Target: endoribonuclease YbeY from *Synechococcus* sp.

Target sequence: MELDLALDREEGALQASEIGDLLDETVWLQQLEHWLQIVCGDESLDCPTLVRSAEELSLGLRFIDDATIADLNSTWRQKTGPTDVLSFAALDDAGDWMEGPSIELGDIVVSLETARRQAQEQGHSLQQELRWLVSHGLLHLLGWDHPDEKSLATMLALQERLLGDG

Starting binder sequence (76 residues): PMTLEEAIEQMEQGNFYLRPSDFPELFLYFKEAFYLAERRRLERRPNDPSARKAYEHFRRRYLAALARYEAAEAAQ

Computed backbone of the complex, before any changes:
């Protein structure tokens, strides 16, 4: 299984000197492939069969500023500012529309400005915060959700496993 | 399927998550928004390989989402 990653960064989200190699496409490709191997390699997990058996997966990862996320949500958020991560899951019950070898997972969109503020507030590095947000978005793309305390605990335990393995 | 109000509540919690089957019009709306944003970015930087790659990625995703939406509408 291969991952076709499209990584992009909106200009002006943060100044380049604070980011360094944190947004390197090769680094994120290796990280996401590793996490997918963990999730798809464990038969006890509810990884979708379509994903587990795919020859290729595709995923968009984009880092943007708070204003752009707020604009994308403006129709549905009347009073509050941006969110830290937004996931556009392409998989659904009818996901068999993907006839070729490549299965679209969807897109993960992260607000760099929000991530930096949250990292500072929690005493984490920006790298740690970005890994948390992206792994969380990946699990959402794979169908994990947290509507209650049990499902949240299950998702967070899996996320902790991903983050602990590197 | 998720109601519109449930989707808004998830967005306010900061871990927004959409499935096409829950809100096909909203899903298509966001895919189009990203496609158009990347098209404008590429128009400002027509020779930037990174901008071209992102544009082509989000264009492909938008067209796939539109095709799924239209196929679902035709099947009703």
């Amino acid at each position: 299984m291969e991952l076709d990653l499209a990584l992009d960064r909106e200009e002006g989200a943060l100044q380049a000197s604070e980011i360094g190699d944190l947004l390197d496409e090769t680094v994120w490709l290796q990280q996401l492939e590793h996490w997918l191997q963990i999730v798809c390699g464990d038969e006890s997990l509810d990884c979708p069969t379509l994903v587990r058996s795919a020859e290729e997966l595709s995923l968009g990862l984009r880092f943007i500023d708070d204003a752009t996320i707020a604009d994308l949500n403006s129709t549905w958020r009347q009073k509050t500012g941006p969110t830290d991560v937004l996931s556009f899951a392409a998989l659904d019950d009818a996901g068999d529309w993907m006839e070729g070898p490549s299965i679209e997972l969807g897109d993960i969109v992260v607000s760099l400005e929000t991530a930096r503020r949250q990292a500072q507030e929690q005493g984490h590095s920006l790298q740690q915060e970005l890994r948390w947000l992206v792994s969380h978005g990946l699990l959402h793309l794979l169908g994990w959700d947290h509507p209650d305390e049990k499902s949240l605990a299950t998702m967070l335990a899996l996320q902790e496993r991903l983050l602990g393995d590197g | 399927p998720m109601t519109l109000e449930e989707a808004i509540e998830q967005m306010e919690q900061g871990n927004f998550y959409l499935r096409p089957s829950d809100f096909p019009e909203l899903f298509l709306y966001f895919k189009e928004a990203f496609y158009l944003a990347e098209r404008r970015r590429l128009e400002r930087r027509p020779n930037d390989p990174s901008a071209r790659k992102a544009y082509e990625h989000f264009r492909r995703r938008y067209l796939a989402a539109l095709a799924r939406y239209e196929a679902a509408e035709a099947a009703q």

All structures and outcomes below are computed rather than measured; no experiment has tested any of these effects.

## Step 1: F27M + A33R

Both mutations fall in the binder's helix 2. The model does not settle on a reliable placement for the starting binder, so what F27 and A33 touch is unknown.

Variant F27M + A33R -> predicted affinity roughly at parity. The parent sequence stays as it is. M27 and R33 have no reliable placement either, so there are no contacts from which to explain the result.

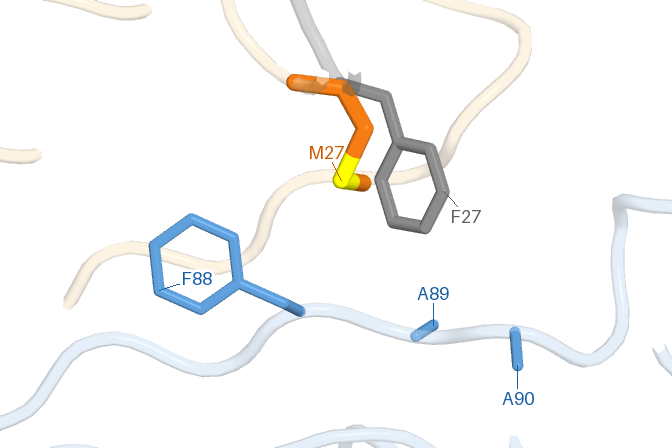
Close-up of F27M, with the old side chain in gray, the new one in orange and target residues F88, A89 and A90 in blue. The close-ups each come from a single predicted structure, whose polar contacts are dashed; only those that persist from model to model count as bonds in the text.

## Step 2: I8V + Y29F

I8 is in the binder's helix 1 and Y29 in helix 2. Neither has a dependable placement in the parent sequence.

Were the binder to take on I8V + Y29F, the predicted result would be a large improvement in binding. Both mutations are carried forward. The model now places F29 against the target's L72, T75 and W76, while V8 only grazes T80. A plain aromatic ring probably suits the surface around L72 and W76, though the two mutations are not tested apart.

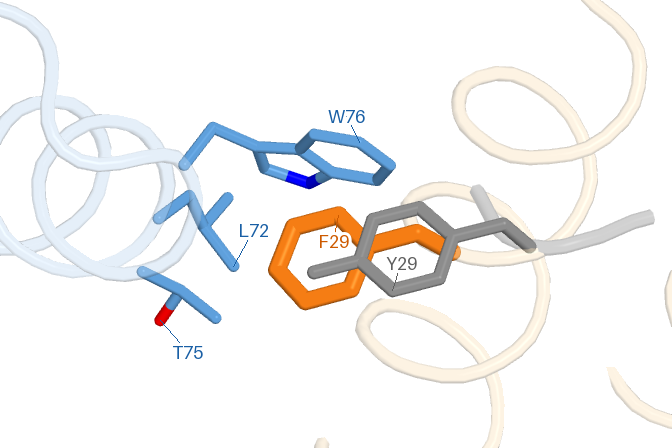
Close-up of Y29F, with target residues L72, T75 and W76 drawn.

## Step 3: A37V + R41I

Both positions are on helix 2. In the parent sequence, A37 lightly touches the target's R62. R41 packs against D8, forms a salt bridge with it and makes an H-bond to the backbone of R9, although it also sits near the like-charged R62.

Adding A37V + R41I to the binder should make binding much weaker, according to the model. Neither mutation is kept. The binder shifts to a different pose, in which V37 and I41 have no steady target contact. Isoleucine has no charge to pair with D8, a likely part of the loss, but the effect of A37V cannot be separated out.

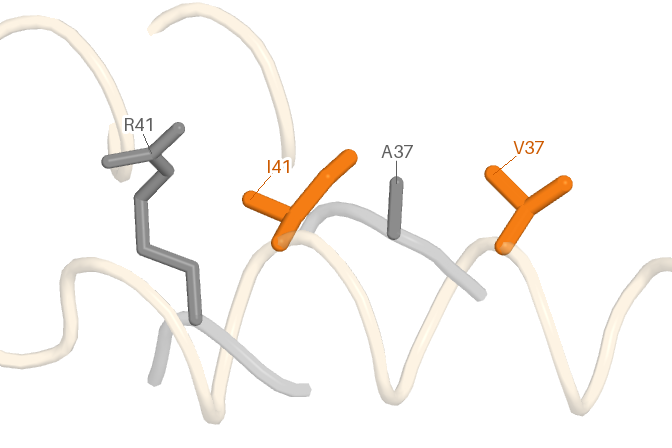
Close-up of R41I and A37V, with the old binder laid onto the new pose and no target residue close enough to be drawn.

## Step 4: K31Q + R60W

K31, on helix 2, packs against the target's F88 and forms a salt bridge with D107. R60, on helix 3, makes an H-bond to S58 and a salt bridge with E104.

Predicted affinity for the target after K31Q + R60W: reduced. The parent sequence is unchanged. Q31 keeps only light contact with F88 and D107, and W60 has no steady contact at all. Nearby, the binder's R61 gains an H-bond to the backbone of F88, which evidently does not compensate. Losing the positive charge of R60 opposite E104 is a plausible contributor.

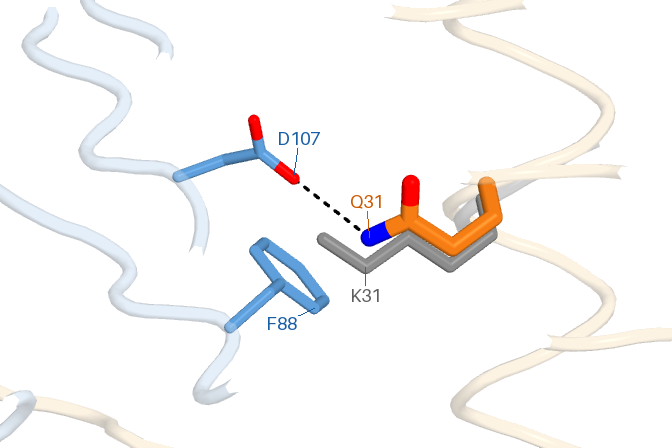
Close-up of K31Q, with target residues F88 and D107 drawn.

## Step 5: N15D + K31M

N15 is in the loop after helix 1. Its backbone makes an H-bond to the target's D84, and the residue packs against V85, W132 and H136. K31 is still the lysine that packs on F88 and pairs with D107.

When N15D + K31M is introduced, the modelled complex with the target is tighter. Both mutations join the parent sequence. D15 now makes H-bonds to H136, H140 and H146, the histidine trio that holds a metal ion in YbeY enzymes. M31 gives up the salt bridge but still packs on F88. A negative charge probably suits the histidine cluster; how much K31M adds is unresolved.

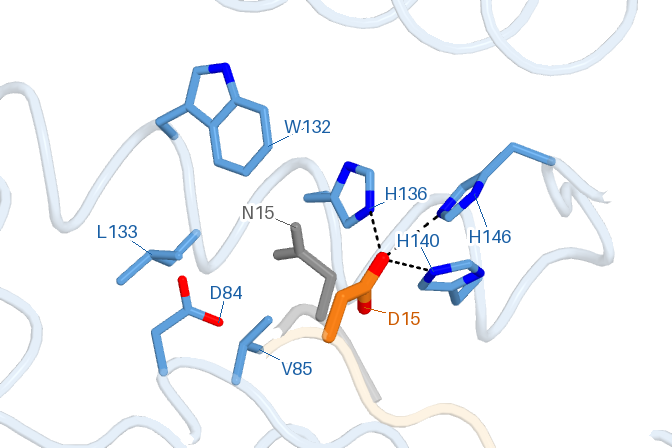
Close-up of N15D, with target residues D84, V85, W132, L133, H136, H140 and H146 drawn.

## Step 6: F16K + F27E

F16 is on the binder's short strand. Its backbone pairs with the backbones of the target's V85 and S87, while the residue packs on L86 and F88. F27, on helix 2, also packs on F88.

Variant F16K + F27E -> predicted loss of affinity. Neither mutation is retained. K16 keeps the backbone pairing and the packing on L86 but loses F88. E27 no longer packs on F88 and just brushes A89. Charged side chains are probably a poor exchange for two aromatic rings beside the hydrophobic F88.

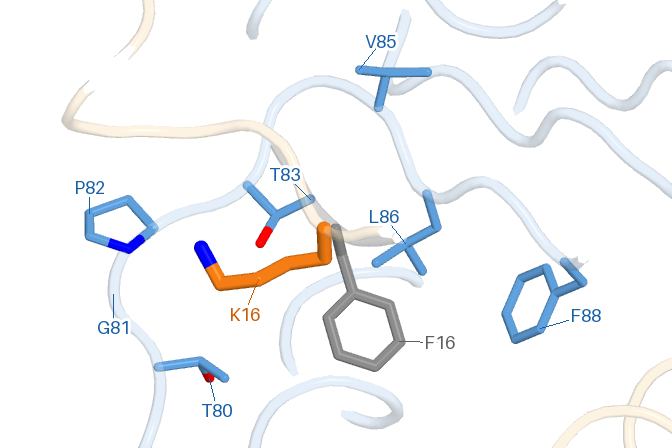
Close-up of F16K, with target residues T80, G81, P82, T83, V85, L86 and F88 drawn.

## Step 7: E12D + F34L

E12, near the end of helix 1, packs against the target's K79. F34, on helix 2, packs on L72, F88 and V109.

Were the binder to take on E12D + F34L, the predicted result would be little or no change in binding. The parent sequence stands. D12 makes only slight contact with K79, T80, G81 and P82. L34 loses L72 but keeps F88 and V109, which may be why this swap is tolerated: leucine is smaller than phenylalanine, but still hydrophobic.

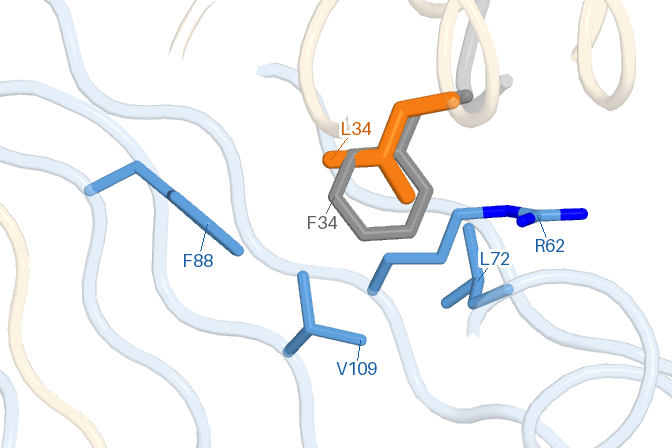
Close-up of F34L, with target residues R62, L72, F88 and V109 drawn.

## Step 8: A7V + F30Y

A7, on helix 1, has no steady contact with the target. F30, on helix 2, packs on L72 and F88.

Adding A7V + F30Y to the binder should make binding tighter, by the model's estimate. Both mutations are carried forward. V7 still has no steady contact. Y30 keeps L72 and F88, adds packing on L86 and gains an H-bond to N73. Tyrosine probably suits this site because it combines an aromatic ring with a polar group, although A7V was not tested separately.

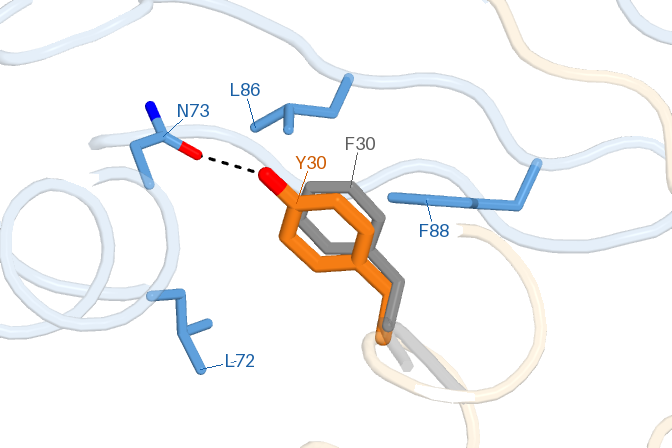
Close-up of F30Y, with target residues L72, N73, L86 and F88 drawn.

## Step 9: F23K + Y30Q

F23, in the loop before helix 2, packs on the target's W76. Y30 has the contacts just described: L72, L86 and F88, plus the H-bond to N73.

Predicted affinity for the target after F23K + Y30Q: greatly reduced. The parent sequence remains in place. K23 hardly reaches W76. Q30 packs on W76 and F88 and makes an H-bond to W76, but loses L72, L86 and N73. Two aromatic rings give way to polar or charged side chains, which likely weakens the hydrophobic packing.

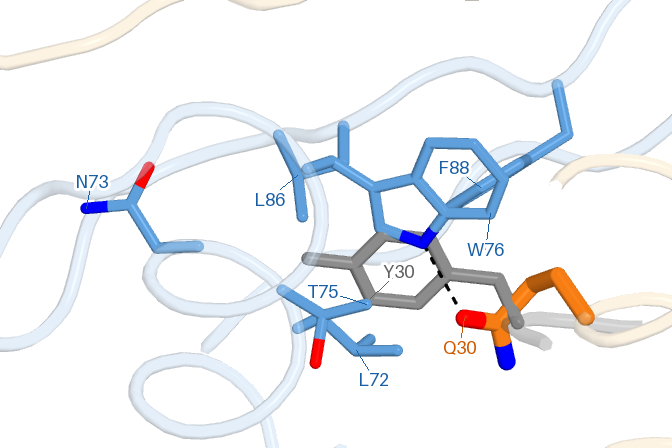
Close-up of Y30Q, with target residues L72, N73, T75, W76, L86 and F88 drawn.

## Step 10: Y30L + F58I

Y30 is tested again, this time with F58 on helix 3, which packs on the target's R62 and D107.

When Y30L + F58I is introduced, the modelled complex with the target is weaker. Neither mutation is kept. L30 still packs on L72 and F88 but loses L86 and the H-bond to N73, while I58 has only marginal contact with R62 and D107. Leucine is hydrophobic but has no polar group to replace tyrosine's, a likely part of the loss.

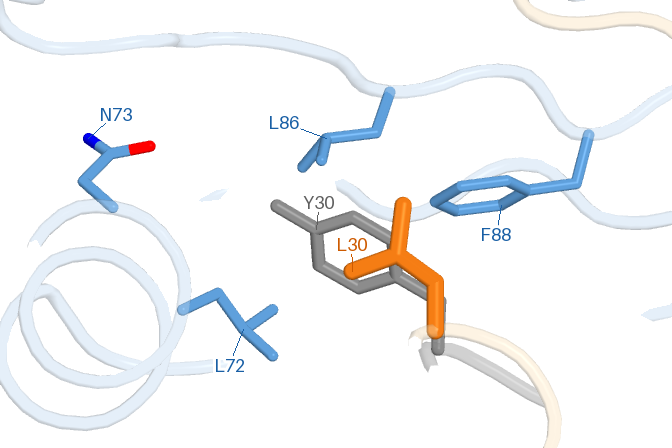
Close-up of Y30L, with target residues L72, N73, L86 and F88 drawn.

## Step 11: F34R + R68M

F34 now packs on the target's R62, F88 and V109. R68, towards the end of helix 3, forms salt bridges with D92 and D96.

Variant F34R + R68M -> large predicted loss of affinity. The parent sequence is unchanged. The model no longer gives a trustworthy placement, so the new contacts cannot be read. The charges suggest a reason: R34 would bring a positive charge towards R62, and M68 cannot form salt bridges with the two aspartates.

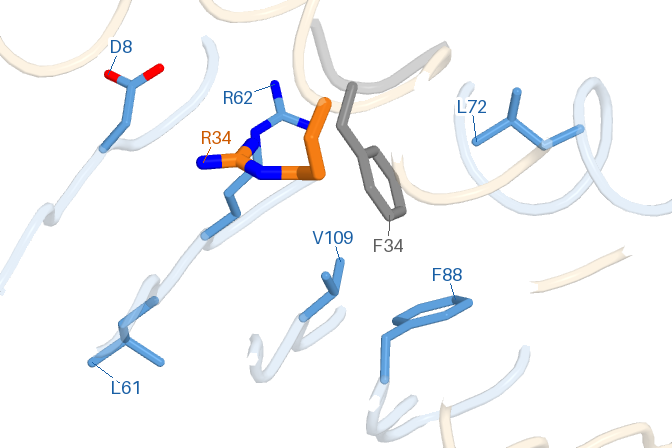
Close-up of F34R, with the variant laid onto the earlier design's pose and target residues D8, L61, R62, L72, F88 and V109 drawn.

## Step 12: E12I + F27H

In the current parent sequence E12 makes only faint contact with the target's R77, and F27 packs on F88.

Were the binder to take on E12I + F27H, the predicted result would be near parity in binding. Neither mutation is adopted. I12 lightly touches K79, and H27 still packs on F88. Histidine is also aromatic, which may explain why position 27 accepts it. The binder's R68 loses its salt bridge with D96, with no clear overall penalty.

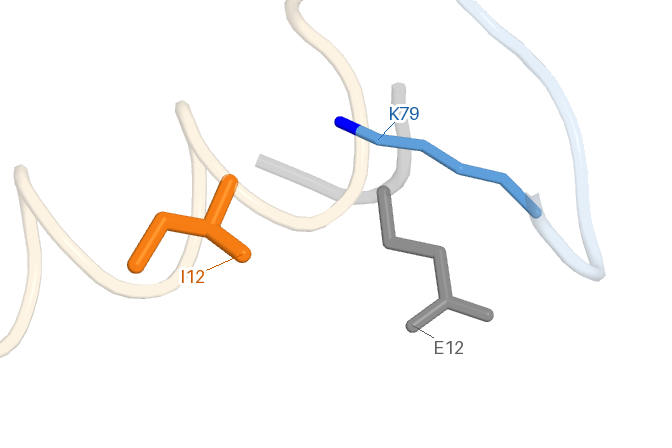
Close-up of E12I, with the old binder laid onto the new pose and target residue K79 drawn.

## Step 13: D15N + R19L

D15 makes H-bonds to H136, H140 and H146. R19, in the loop after the strand, packs on the target's A89 and D92.

Adding D15N + R19L to the binder should make binding much weaker, the model predicts. The parent sequence keeps D15 and R19. N15 retains H-bonds to H136 and H146 but loses the one to H140, and L19 makes only slight contact with A89 and D92. Both mutations remove a charge that probably suits its surroundings, negative near the histidines and positive near D92. Their shares cannot be divided.

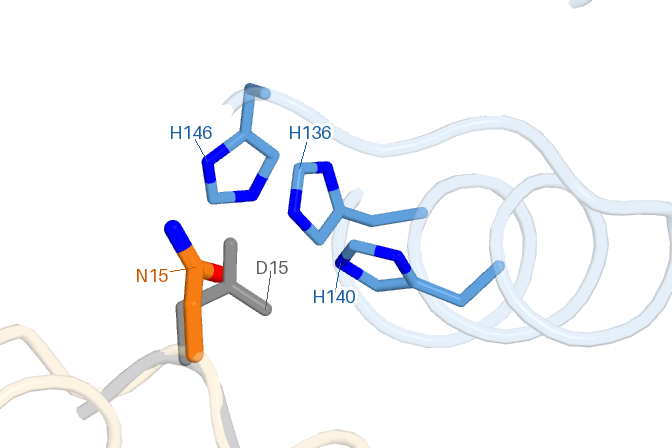
Close-up of D15N, with target residues H136, H140 and H146 drawn.

## Step 14: R19Y + F29Q

R19 again starts from its packing on A89 and D92. F29 packs on the target's L72, T75 and W76.

Predicted affinity for the target after R19Y + F29Q: strongly reduced. Both mutations are dropped. Y19 keeps A89 but loses D92. Q29 swaps all its packing for a single H-bond to W76. Polar glutamine is probably a poor stand-in for an aromatic ring here, though R19Y may also contribute.

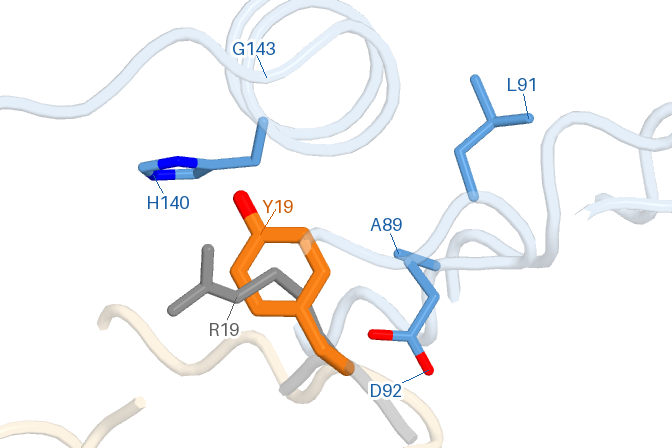
Close-up of R19Y, with target residues A89, L91, D92, H140 and G143 drawn.

## Step 15: L18W + R60N

L18, on the strand, pairs through its backbone with the backbones of the target's S87 and A89 and packs on F88. R60 has its H-bond to S58 and salt bridge with E104.

When L18W + R60N is introduced, the modelled complex with the target is much weaker. The parent sequence stays. W18 keeps every contact L18 had, whereas N60 has no steady contact. The lost charge pairing with E104 is therefore a likely contributor, but a cost from the bulkier tryptophan cannot be excluded.

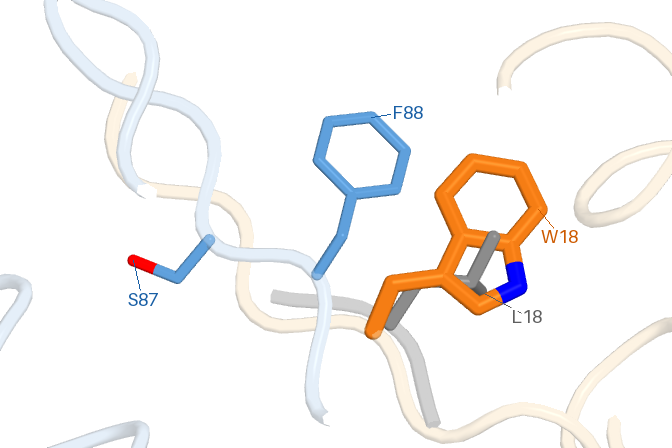
Close-up of L18W, with target residues S87 and F88 drawn.

## Step 16: F16V + L26Y

F16 pairs through its backbone with V85 and S87 and packs on L86 and F88. L26, at the start of helix 2, packs on the target's W76.

Variant F16V + L26Y -> predicted affinity about level. Neither mutation is carried forward. V16 keeps the backbone pairing and L86, loses F88 and picks up T83. Y26 still packs on W76. Both replacements can still pack against hydrophobic neighbors, which probably limits the effect.

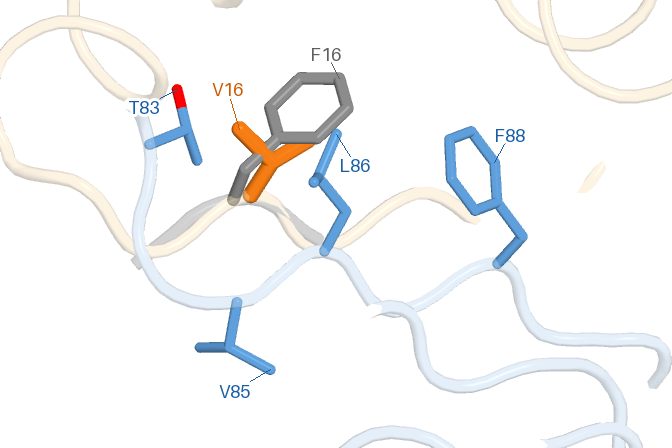
Close-up of F16V, with target residues T83, V85, L86 and F88 drawn.

## Step 17: Y17L + H57L

Y17, on the strand, packs on S87, A89 and H140 and makes an H-bond to the backbone of H140. H57, on helix 3, packs on A6, L59 and G60, with H-bonds to S58, D107 and the backbone of G60.

Were the binder to take on Y17L + H57L, the predicted result would be a large loss of binding. The parent sequence is kept. L17 packs on S87, H140 and D145, and L57 only on A6. Leucine's side chain cannot form H-bonds, so all those made by Y17 and H57 disappear, a likely reason for the drop.

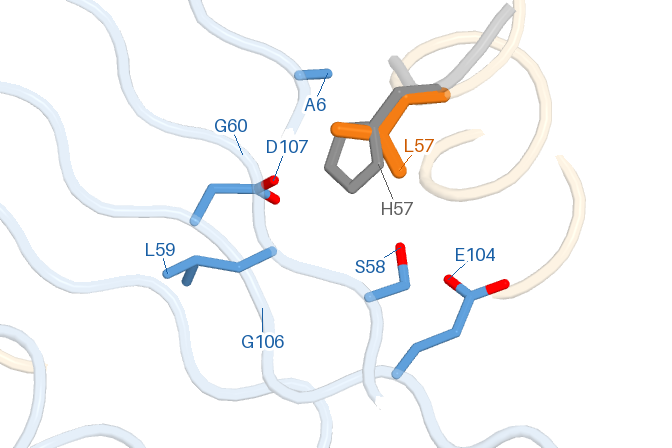
Close-up of H57L, with target residues A6, S58, L59, G60, E104, G106 and D107 drawn.

## Final design

The best design is the parent sequence from step 8, carrying A7V, I8V, N15D, Y29F, F30Y and K31M. Its predicted binding is far better than that of the starting binder.

Final binder sequence: PMTLEEVVEQMEQGDFYLRPSDFPELFLFYMEAFYLAERRRLERRPNDPSARKAYEHFRRRYLAALARYEAAEAAQ

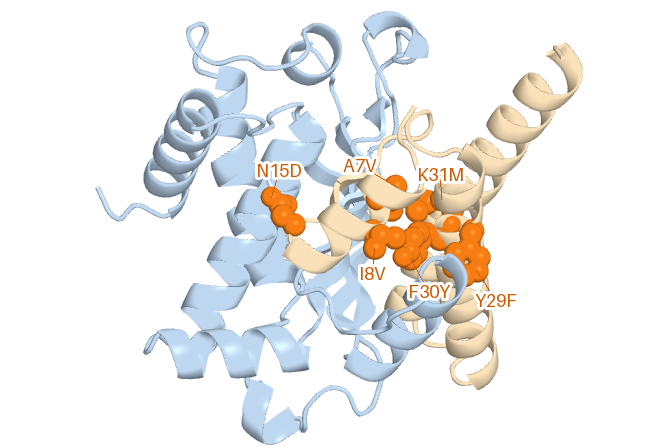
The whole final complex, with the target in pale blue, the binder in pale orange and the side chains that differ from the start as orange spheres.

## What this target wants from a binder

The predictions favor a hydrophobic, largely aromatic face on helix 2, set against the target's L72, W76 and F88. Position 29 favors phenylalanine over tyrosine or glutamine, and position 30 favors tyrosine over phenylalanine, leucine or glutamine. Positions 27 and 34 are more forgiving: methionine or histidine at 27 and leucine at 34 come out near parity, while the variants with glutamate at 27 or arginine at 34 do worse. On the strand, position 16 seems to accept valine but not lysine.

Around this face, charge should complement the target. Aspartate at 15 suits the histidines, and arginines at 41, 60 and 68 face acidic residues. Both replacements of R60 accompany losses, as do both replacements of R19. A salt bridge is not always essential, however: K31M gives one up within an improved pair. Y17 and H57 appear worth keeping for their H-bonds, though they were only changed together.

The main things to avoid are polar or charged side chains in the hydrophobic patch, and neutral ones where an arginine meets an acid. Since every step changes two residues, these remain predicted tendencies, not proven single-residue effects.